The target is single-stranded DNA-binding protein 2 from Streptococcus agalactiae serotype III.

Target sequence: MYNKVIMIGRLTAKPEMVKTPTDKSVTRATVAVNRRFKGSNGEREADFINVVMWGRLAETLASYGTKGSLISVDGELRTRKYEKDGQTHYITEVLASSFQLLESRSQRAMRENNISGDLSDLVLEEEELPF

Starting minibinder: DLERRRRYVLGPIPGRIHNLHGYASDEDGFSPFVQAAARRAIRRLERLERESRQYSPRTLEAKADAVYAGFFREARADQ

Computed backbone of the complex, before any changes:
């Protein structure tokens, strides 16, 4: 049996770690992955993919990741469910086995300090994602 | 363009809600305090989605980020 996910995208929020009562570390994140081609309306679209990681991976991502970080993720698809208002909701997420932050420290610093010169127009090329 | 910015602010919100359900679930054994904090954050994000048109994209982003960060602050305090 085989189940593999590989993706590259950007973190939509600062990754934050939480510990369980048994002292297990978990970090959950959402990765924005731009679609390769523009939609029928000419707009570039993104998929928002949920990722979970445990233990040392969780600790490392929380220590070094930031909103907007460029990240590669290797993992597998996992399903889980939760109950809300008497209904069962099924979700699919990526259980990460590894990740890599793809920006240098200077690239990250430049992105985080870039207030953007075009406050009046947040740009058409979509390369200026807010995260 | 304001609508594109709005889309990029709104797009991550379902994923944040999704992740918060992971902390609200009994599956992973988080404390009742953390679970309750997650449920409050979920309700706040859902309200923000419903009311999103009354905010500029920048204000909407700041509010969504504050709700999400607030959950983690509460979760860490339960240490």
């Amino acid at each position: 049996m085989y189940n593999k996910v590989i993706m590259i995208g950007r973190l939509t929020a600062k990754p934050e770690m939480v510990k369980t009562p048994t002292d297990k570390s978990v970090t959950r994140a959402t990765v924005a992955v731009n679609r390769r081609f523009k939609g029928s309306n000419g707009e570039r679209e993104a998929d928002f993919i949920n990722v979970v990681m445990w233990g040392r991976l969780a600790e490392t991502l929380a220590s070094y990741g930031t909103k907007g970080s460029l990240i590669s993720v290797d993992g597998e698809l996992r399903t889980r469910k939760y109950e809300k208002d008497g209904q069962t909701h099924y979700i699919t997420e990526v259980l990460a086995s590894s990740f890599q932050l793809l920006e240098s420290r200077s690239q990250r610093a430049m992105r985080e300090n870039n207030i953007s010169g075009d406050l009046s127009d947040l740009v058409l090329e979509e390369e200026e994602l807010p995260f | 363009d304001l609508e594109r910015r709005r889309r990029y602010v709104l797009g991550p919100i379902p994923g944040r809600i999704h992740n918060l359900h992971g902390y609200a679930s009994d599956e992973d054994g988080f404390s009742p305090f953390v679970q309750a904090a997650a449920r409050r954050a979920i309700r706040r994000l859902e309200r923000l989605e419903r009311e999103s048109r009354q905010y500029s994209p920048r204000t909407l982003e700041a509010k969504a980020d504050a709700v999400y960060a607030g959950f983690f602050r509460e979760a860490r305090a339960d240490q």

All structures and binding changes here are computed predictions, unconfirmed by measurement.

## Trial 1

The binder's Pro12 rests on target Thr12 and Phe48, and its loop residue Phe30 on target Val18, Lys19, Thr20 and Val26. Would Pro12 to Met with Phe30 to Tyr disrupt binding?

No, predicted binding improves greatly, and both mutations enter the running best. Met12 keeps proline's partners, while Tyr30 keeps only Val18 and Thr20. Removing a proline may steady the first helix, though neither mutation is tested alone.

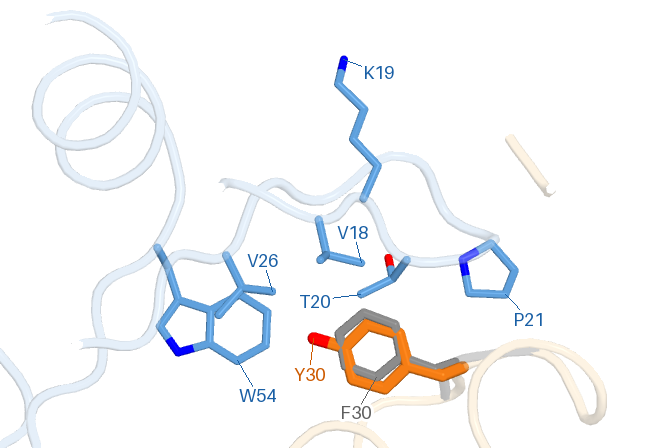
Phe30 to Tyr near target Val18 and Thr20, with the old side chain gray, the new orange and target residues blue. Each close-up shows one of several predicted models, with close polar atoms joined by dashes; the text goes by what most predictions agree on, which may be fewer bonds.

## Trial 2

Binder Arg4 forms salt bridges with target Asp121 and Glu125, while His18, Asn19 and Tyr30 meet target Asn50, Thr30 and Val18, respectively. What is expected from Arg4 to Leu, His18 to Tyr, Asn19 to Ser and Tyr30 to His?

Diminished binding. Tyr18 and His30 find partners, but Leu4 and Ser19 hardly reach the target, so lost polar contacts may be responsible.

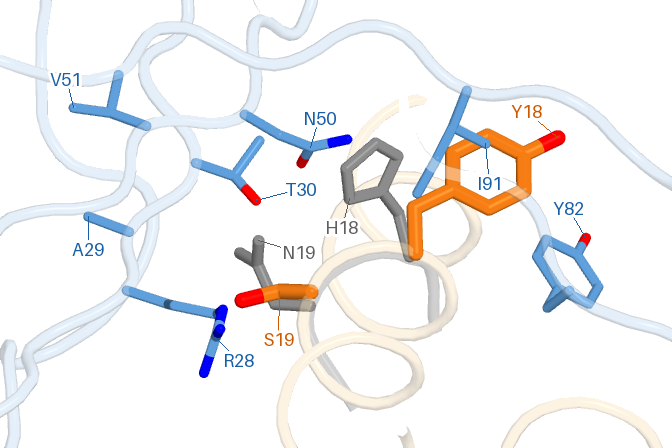
His18 to Tyr and Asn19 to Ser near target Thr30, Asn50 and Ile91.

## Trial 3

Binder Asn19 and Tyr23 lie against target Arg28, while Gly29 and Ala75 graze the surface. With Asn19 to Glu, Tyr23 to Gln, Gly29 to Phe and Ala75 to Met, is binding tighter than in the running best?

No, it is predicted to be far weaker. Phe29 and Met75 add packing, but Gln23 loses target Val18. That loss, or partly burying Glu19's charge, could outweigh the gains.

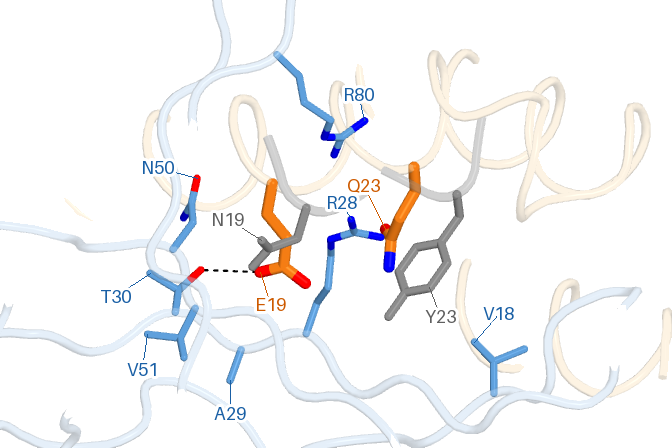
Asn19 to Glu and Tyr23 to Gln near target Val18, Arg28 and Thr30.

## Trial 4

Binder His21 touches target Tyr82, and Phe72, in the third helix, covers target Glu16 and Val18. Would His21 to Trp with Phe72 to Asn disrupt binding?

Yes, modelled binding weakens. Trp21 adds target Lys84, but Asn72 leaves Val18, perhaps sacrificing useful hydrophobic cover.

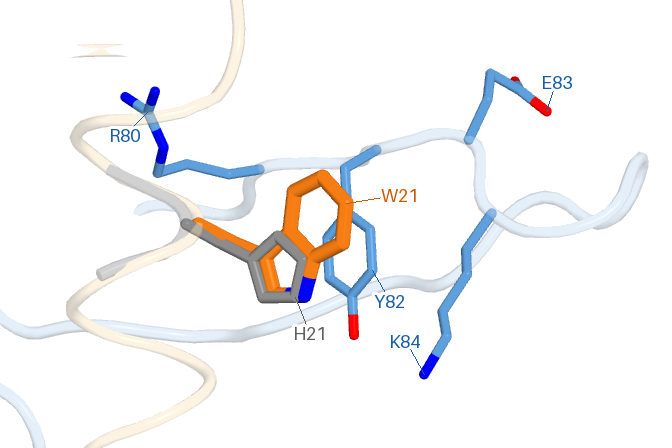
His21 to Trp beside target Tyr82 and Lys84.

## Trial 5

Binder His18 hydrogen-bonds to target Asn50 and Glu93, and the terminal Gln79 touches target Lys19. What should we expect from His18 to Val with Gln79 to Trp?

Essentially unchanged predicted binding, so neither stays. Val18 loses those bonds but keeps its packing, and Trp79 adds target Val18. The effects may be small or may cancel.

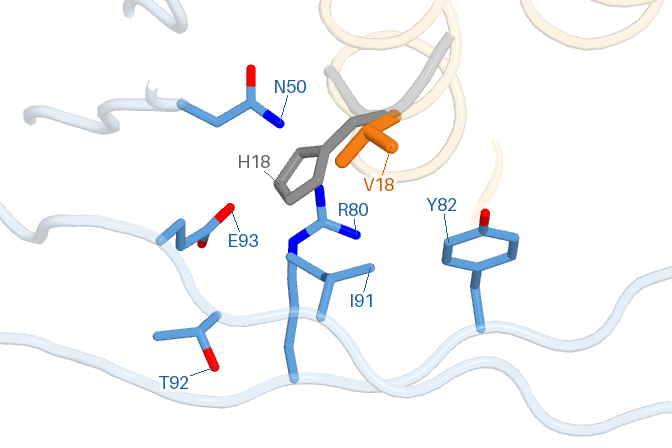
His18 to Val near target Asn50, Ile91 and Glu93.

## Trial 6

Binder Tyr8 and Met12 share target Phe48, while Glu46 and Asp65 pair with target Lys84 and Lys67. Do Tyr8 to Ile, Met12 to Val, Glu46 to Trp and Asp65 to Tyr tighten binding?

No, computed binding is far weaker. Both salt bridges vanish, and Ile8 leaves Phe48. Either loss could matter, as could placing two beta-branched residues in a helix.

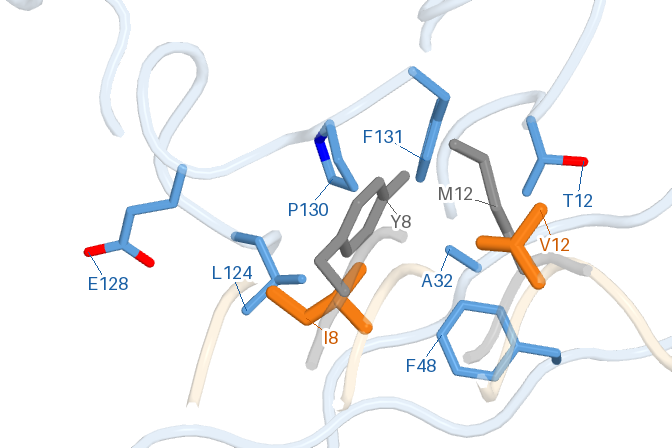
Tyr8 to Ile and Met12 to Val near target Phe48 and Leu124.

## Trial 7

Gly15, in the binder's first helix, skims target Thr30 and Asn50. Would Gly15 to Ser disrupt binding?

Yes, predicted binding declines, although Ser15 hydrogen-bonds to both. Binder His18 loses its backbone bond to target Arg80, suggesting that even a small side chain nudges the helix out of place.

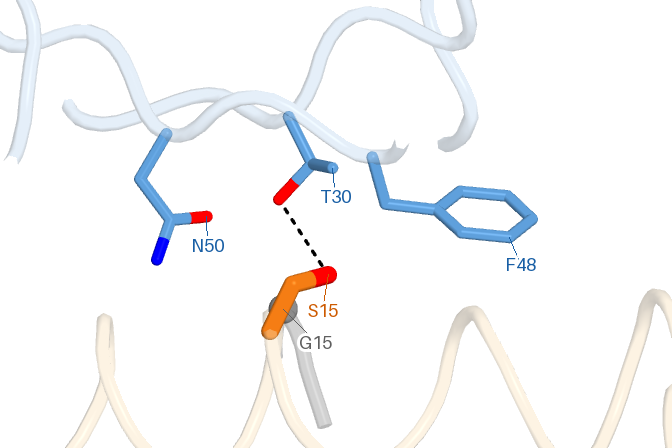
Gly15 to Ser beside target Thr30, Phe48 and Asn50.

## Trial 8

Binder His18 and Phe72 contact target Asn50 and Val18, while Glu46 and Arg76 pair with target Lys84 and Glu16. What is expected from His18 to Tyr, Glu46 to Ser, Phe72 to Leu and Arg76 to Leu?

Probably diminished binding, though this prediction is uncertain. Tyr18 bonds to the target backbone at Tyr90 and Thr92, which may not repay losing both salt bridges and position 72's contact with Val18.

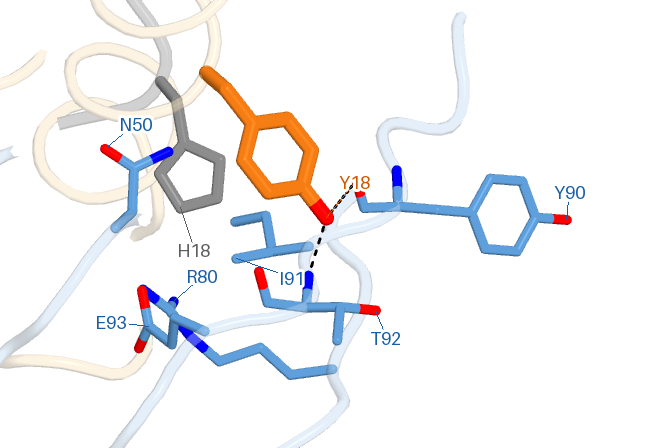
His18 to Tyr near target Tyr90, Ile91 and Thr92.

## Trial 9

The binder's loop residue Asp28 forms a salt bridge with target Arg28. Does the Asp28 to Glu variant bind more tightly than the running best?

No, about as tightly in the model, so Asp28 stays. Glu28 loses the bridge, which may be dispensable or offset by new contacts elsewhere.

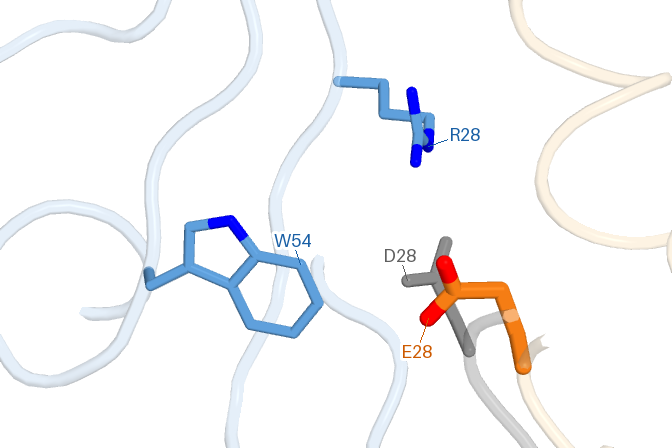
Asp28 to Glu near target Arg28 and Trp54.

## Trial 10

Binder Met12 sits on target Thr12 and Phe48, and His21 on target Tyr82. Would Met12 to Lys with His21 to Trp disrupt binding?

Yes, predicted binding falls sharply. Lys12 keeps both partners but approaches target Lys67, suggesting charge repulsion. Trp21, again reaching target Lys84, may share the blame.

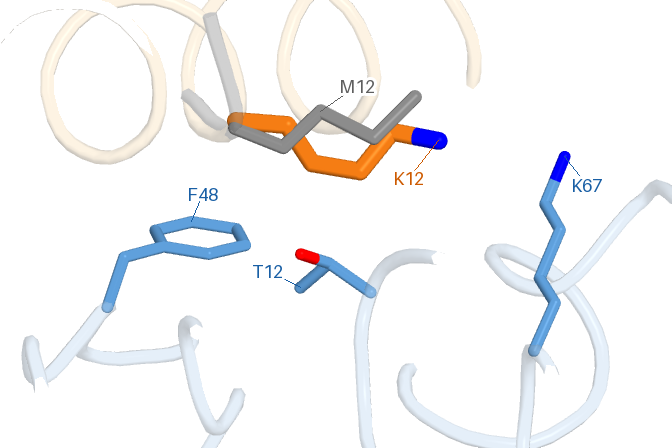
Met12 to Lys near target Thr12, Phe48 and Lys67.

## Trial 11

Binder Met12 meets target Thr12 and Phe48, Gly29 and Ser31 brush target Pro21, and Ala75 grazes target Val18. What is expected from Met12 to Leu, Gly29 to Ile, Ser31 to Leu and Ala75 to Met?

Weaker predicted binding. Leu12 keeps methionine's partners, and Ile29 and Leu31 add packing, but binder Tyr30 loses Val18. The bulkier loop may fit less well.

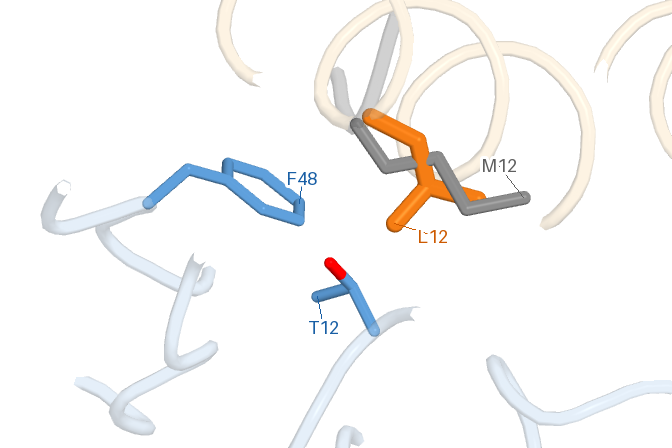
Met12 to Leu beside target Thr12 and Phe48.

## Trial 12

Binder Tyr8 nestles among target Phe48, Leu119, Ser120 and Val123, while Asn19 hydrogen-bonds to target Ala29 and Thr30. Does Tyr8 to Phe with Asn19 to Gln tighten binding?

No, computed binding is about level, and neither is kept. Phe8 adds target Ala32 and Leu124, and Gln19 retains both bonds. Losses elsewhere, including binder His18's backbone bond, may cancel the gain.

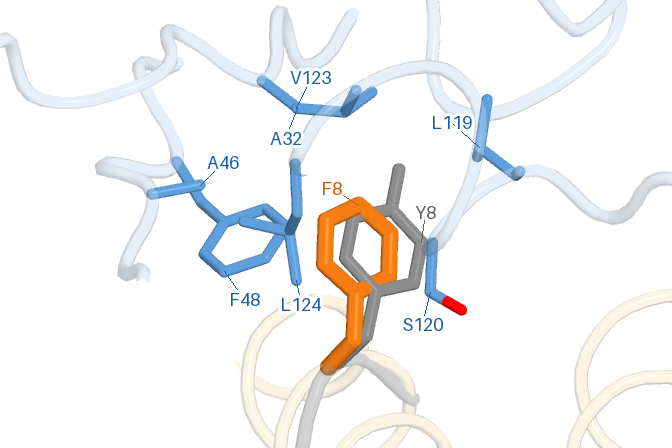
Tyr8 to Phe among target Ala32, Phe48 and Leu124.

## Trial 13

Binder Gly15 lies lightly against target Thr30 and Asn50, as Ala75 does against target Val18. Would Gly15 to Thr with Ala75 to Met disrupt binding?

Yes, the predicted loss is large. Thr15 bonds to Thr30 and presses on target Phe48, while Met75 meets Val18. Given the serine result, crowding at position 15 seems likely, though Met75 is never tested alone.

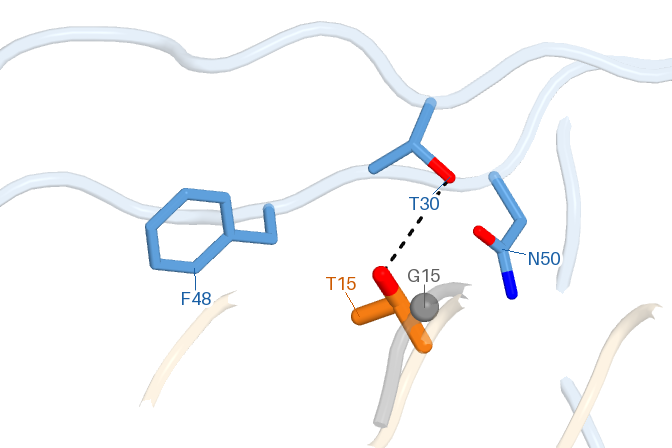
Gly15 to Thr beside target Thr30, Phe48 and Asn50.

## Trial 14

Binder Tyr8 still touches target Phe48, Leu119, Ser120 and Val123. What is expected from Tyr8 to Phe alone?

Improved predicted binding, and Phe8 joins the running best. It again adds target Ala32 and Leu124, so this largely nonpolar patch seems to prefer a ring without the hydroxyl. By inference, Gln19 masked that benefit in trial 12.

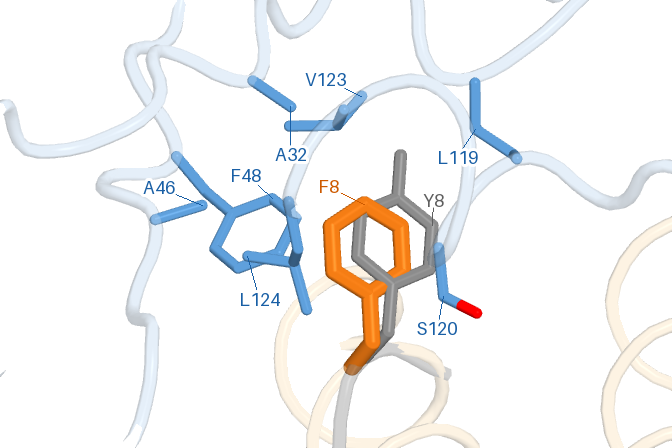
Tyr8 to Phe among target Ala32, Phe48, Leu119 and Leu124.

## Trial 15

Binder His18 bonds to target Asn50, Tyr30 touches target Val18 and Thr20, and Pro14 and Ala69 have no lasting target partners. Do Pro14 to His, His18 to Glu, Tyr30 to Phe and Ala69 to Glu tighten binding?

Yes, slightly, by prediction, and all four are carried forward. Glu18 keeps the bond, Phe30 regains target Lys19 and Val26, and His14 and Glu69 stay off the interface. Broader loop packing or removing another helical proline might help.

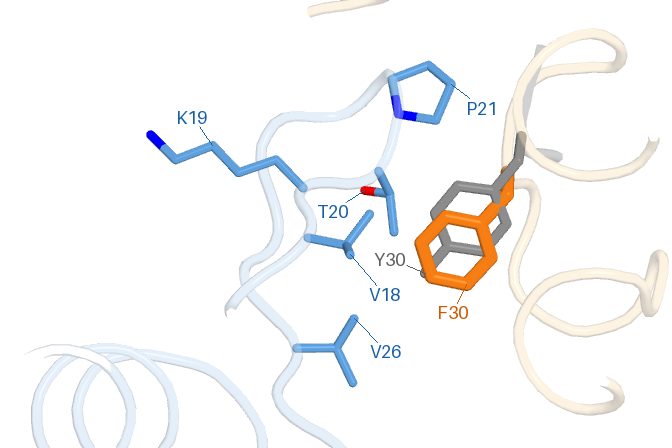
Tyr30 to Phe near target Val18, Lys19, Thr20 and Val26.

## Trial 16

Binder Phe8 fills the patch around target Phe48, and Glu18 bonds to target Asn50. Would Phe8 to Tyr with Glu18 to Asp disrupt binding?

No, modelled binding looks undisturbed, and the running best stands. Tyr8 loses target Val123 and Leu124, and Asp18 loses the Asn50 bond. These contacts do not explain the tie, which tempers the case for phenylalanine.

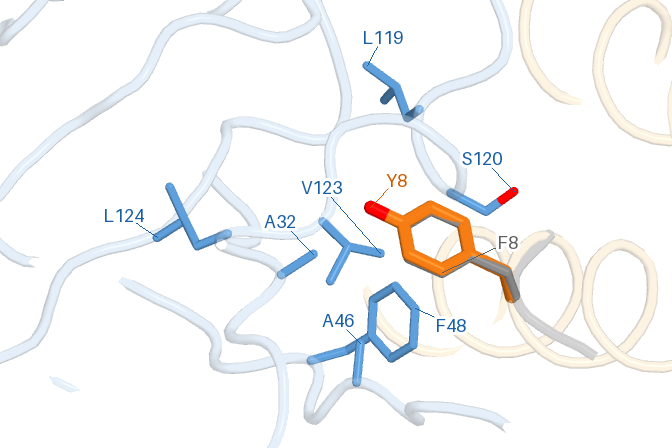
Phe8 to Tyr near target Phe48, Val123 and Leu124.

## Trial 17

Binder Arg4 pairs with target Asp121 and Glu125, and Phe72 covers target Glu16 and Val18. What is expected from Arg4 to Tyr with Phe72 to Arg?

Diminished predicted binding, so neither is kept. Arg72 gains a salt bridge to Glu16 but leaves Val18, and Tyr4 forfeits both acidic partners. Either loss could be responsible.

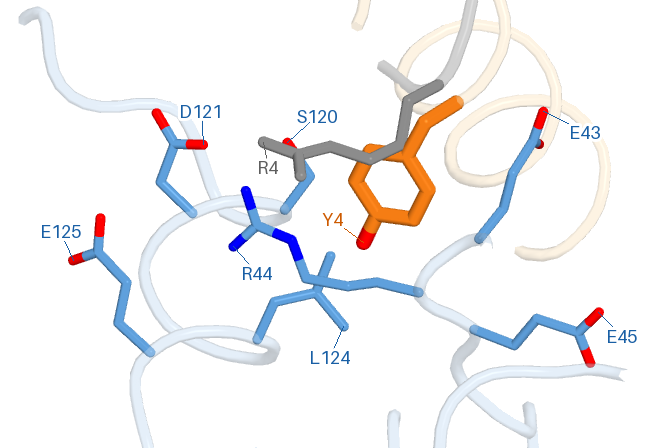
Arg4 to Tyr near target Arg44, Asp121 and Glu125.

## What does this target want?

The overall best comes from trial 15 and is predicted to bind far better than the start. It carries Tyr8 to Phe, Pro12 to Met, Pro14 to His, His18 to Glu and Ala69 to Glu.

Final sequence: DLERRRRFVLGMIHGRIENLHGYASDEDGFSPFVQAAARRAIRRLERLERESRQYSPRTLEAKADAVYEGFFREARADQ

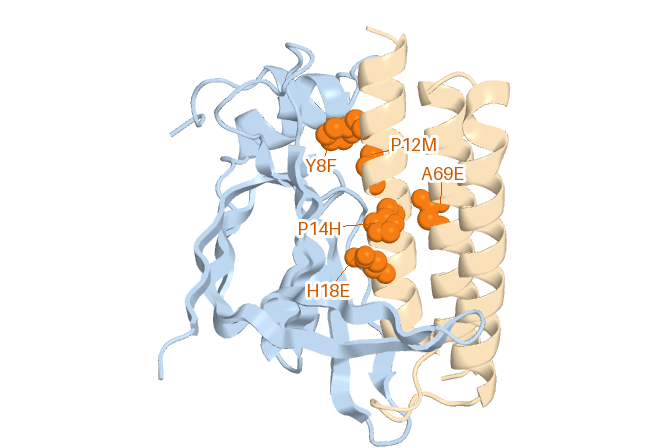
The final complex, with the target pale blue, the binder pale orange and side chains that differ from the start as orange spheres.

The predictions favor an aromatic ring at binder position 8, preferably phenylalanine, against target Phe48 and the helix spanning Leu119 to Leu124. They also favor glycine at 15, where the binder passes close to target Thr30. Single mutations support both choices.

Combined mutations suggest, less firmly, a flexible nonpolar methionine at 12, a neutral hydrogen-bonding asparagine at 19, and aromatics at 23, 30 and 72 around target Val18. They also favor complementary charges: binder Arg4 and Arg76 facing target acids, and binder Glu46 and Asp65 facing target lysines. Positions 18 and 28 appear more tolerant.

The predictions argue against side chains at 15, and more tentatively against positive charge at 12, prolines within the first helix, and trading salt bridges for bulk.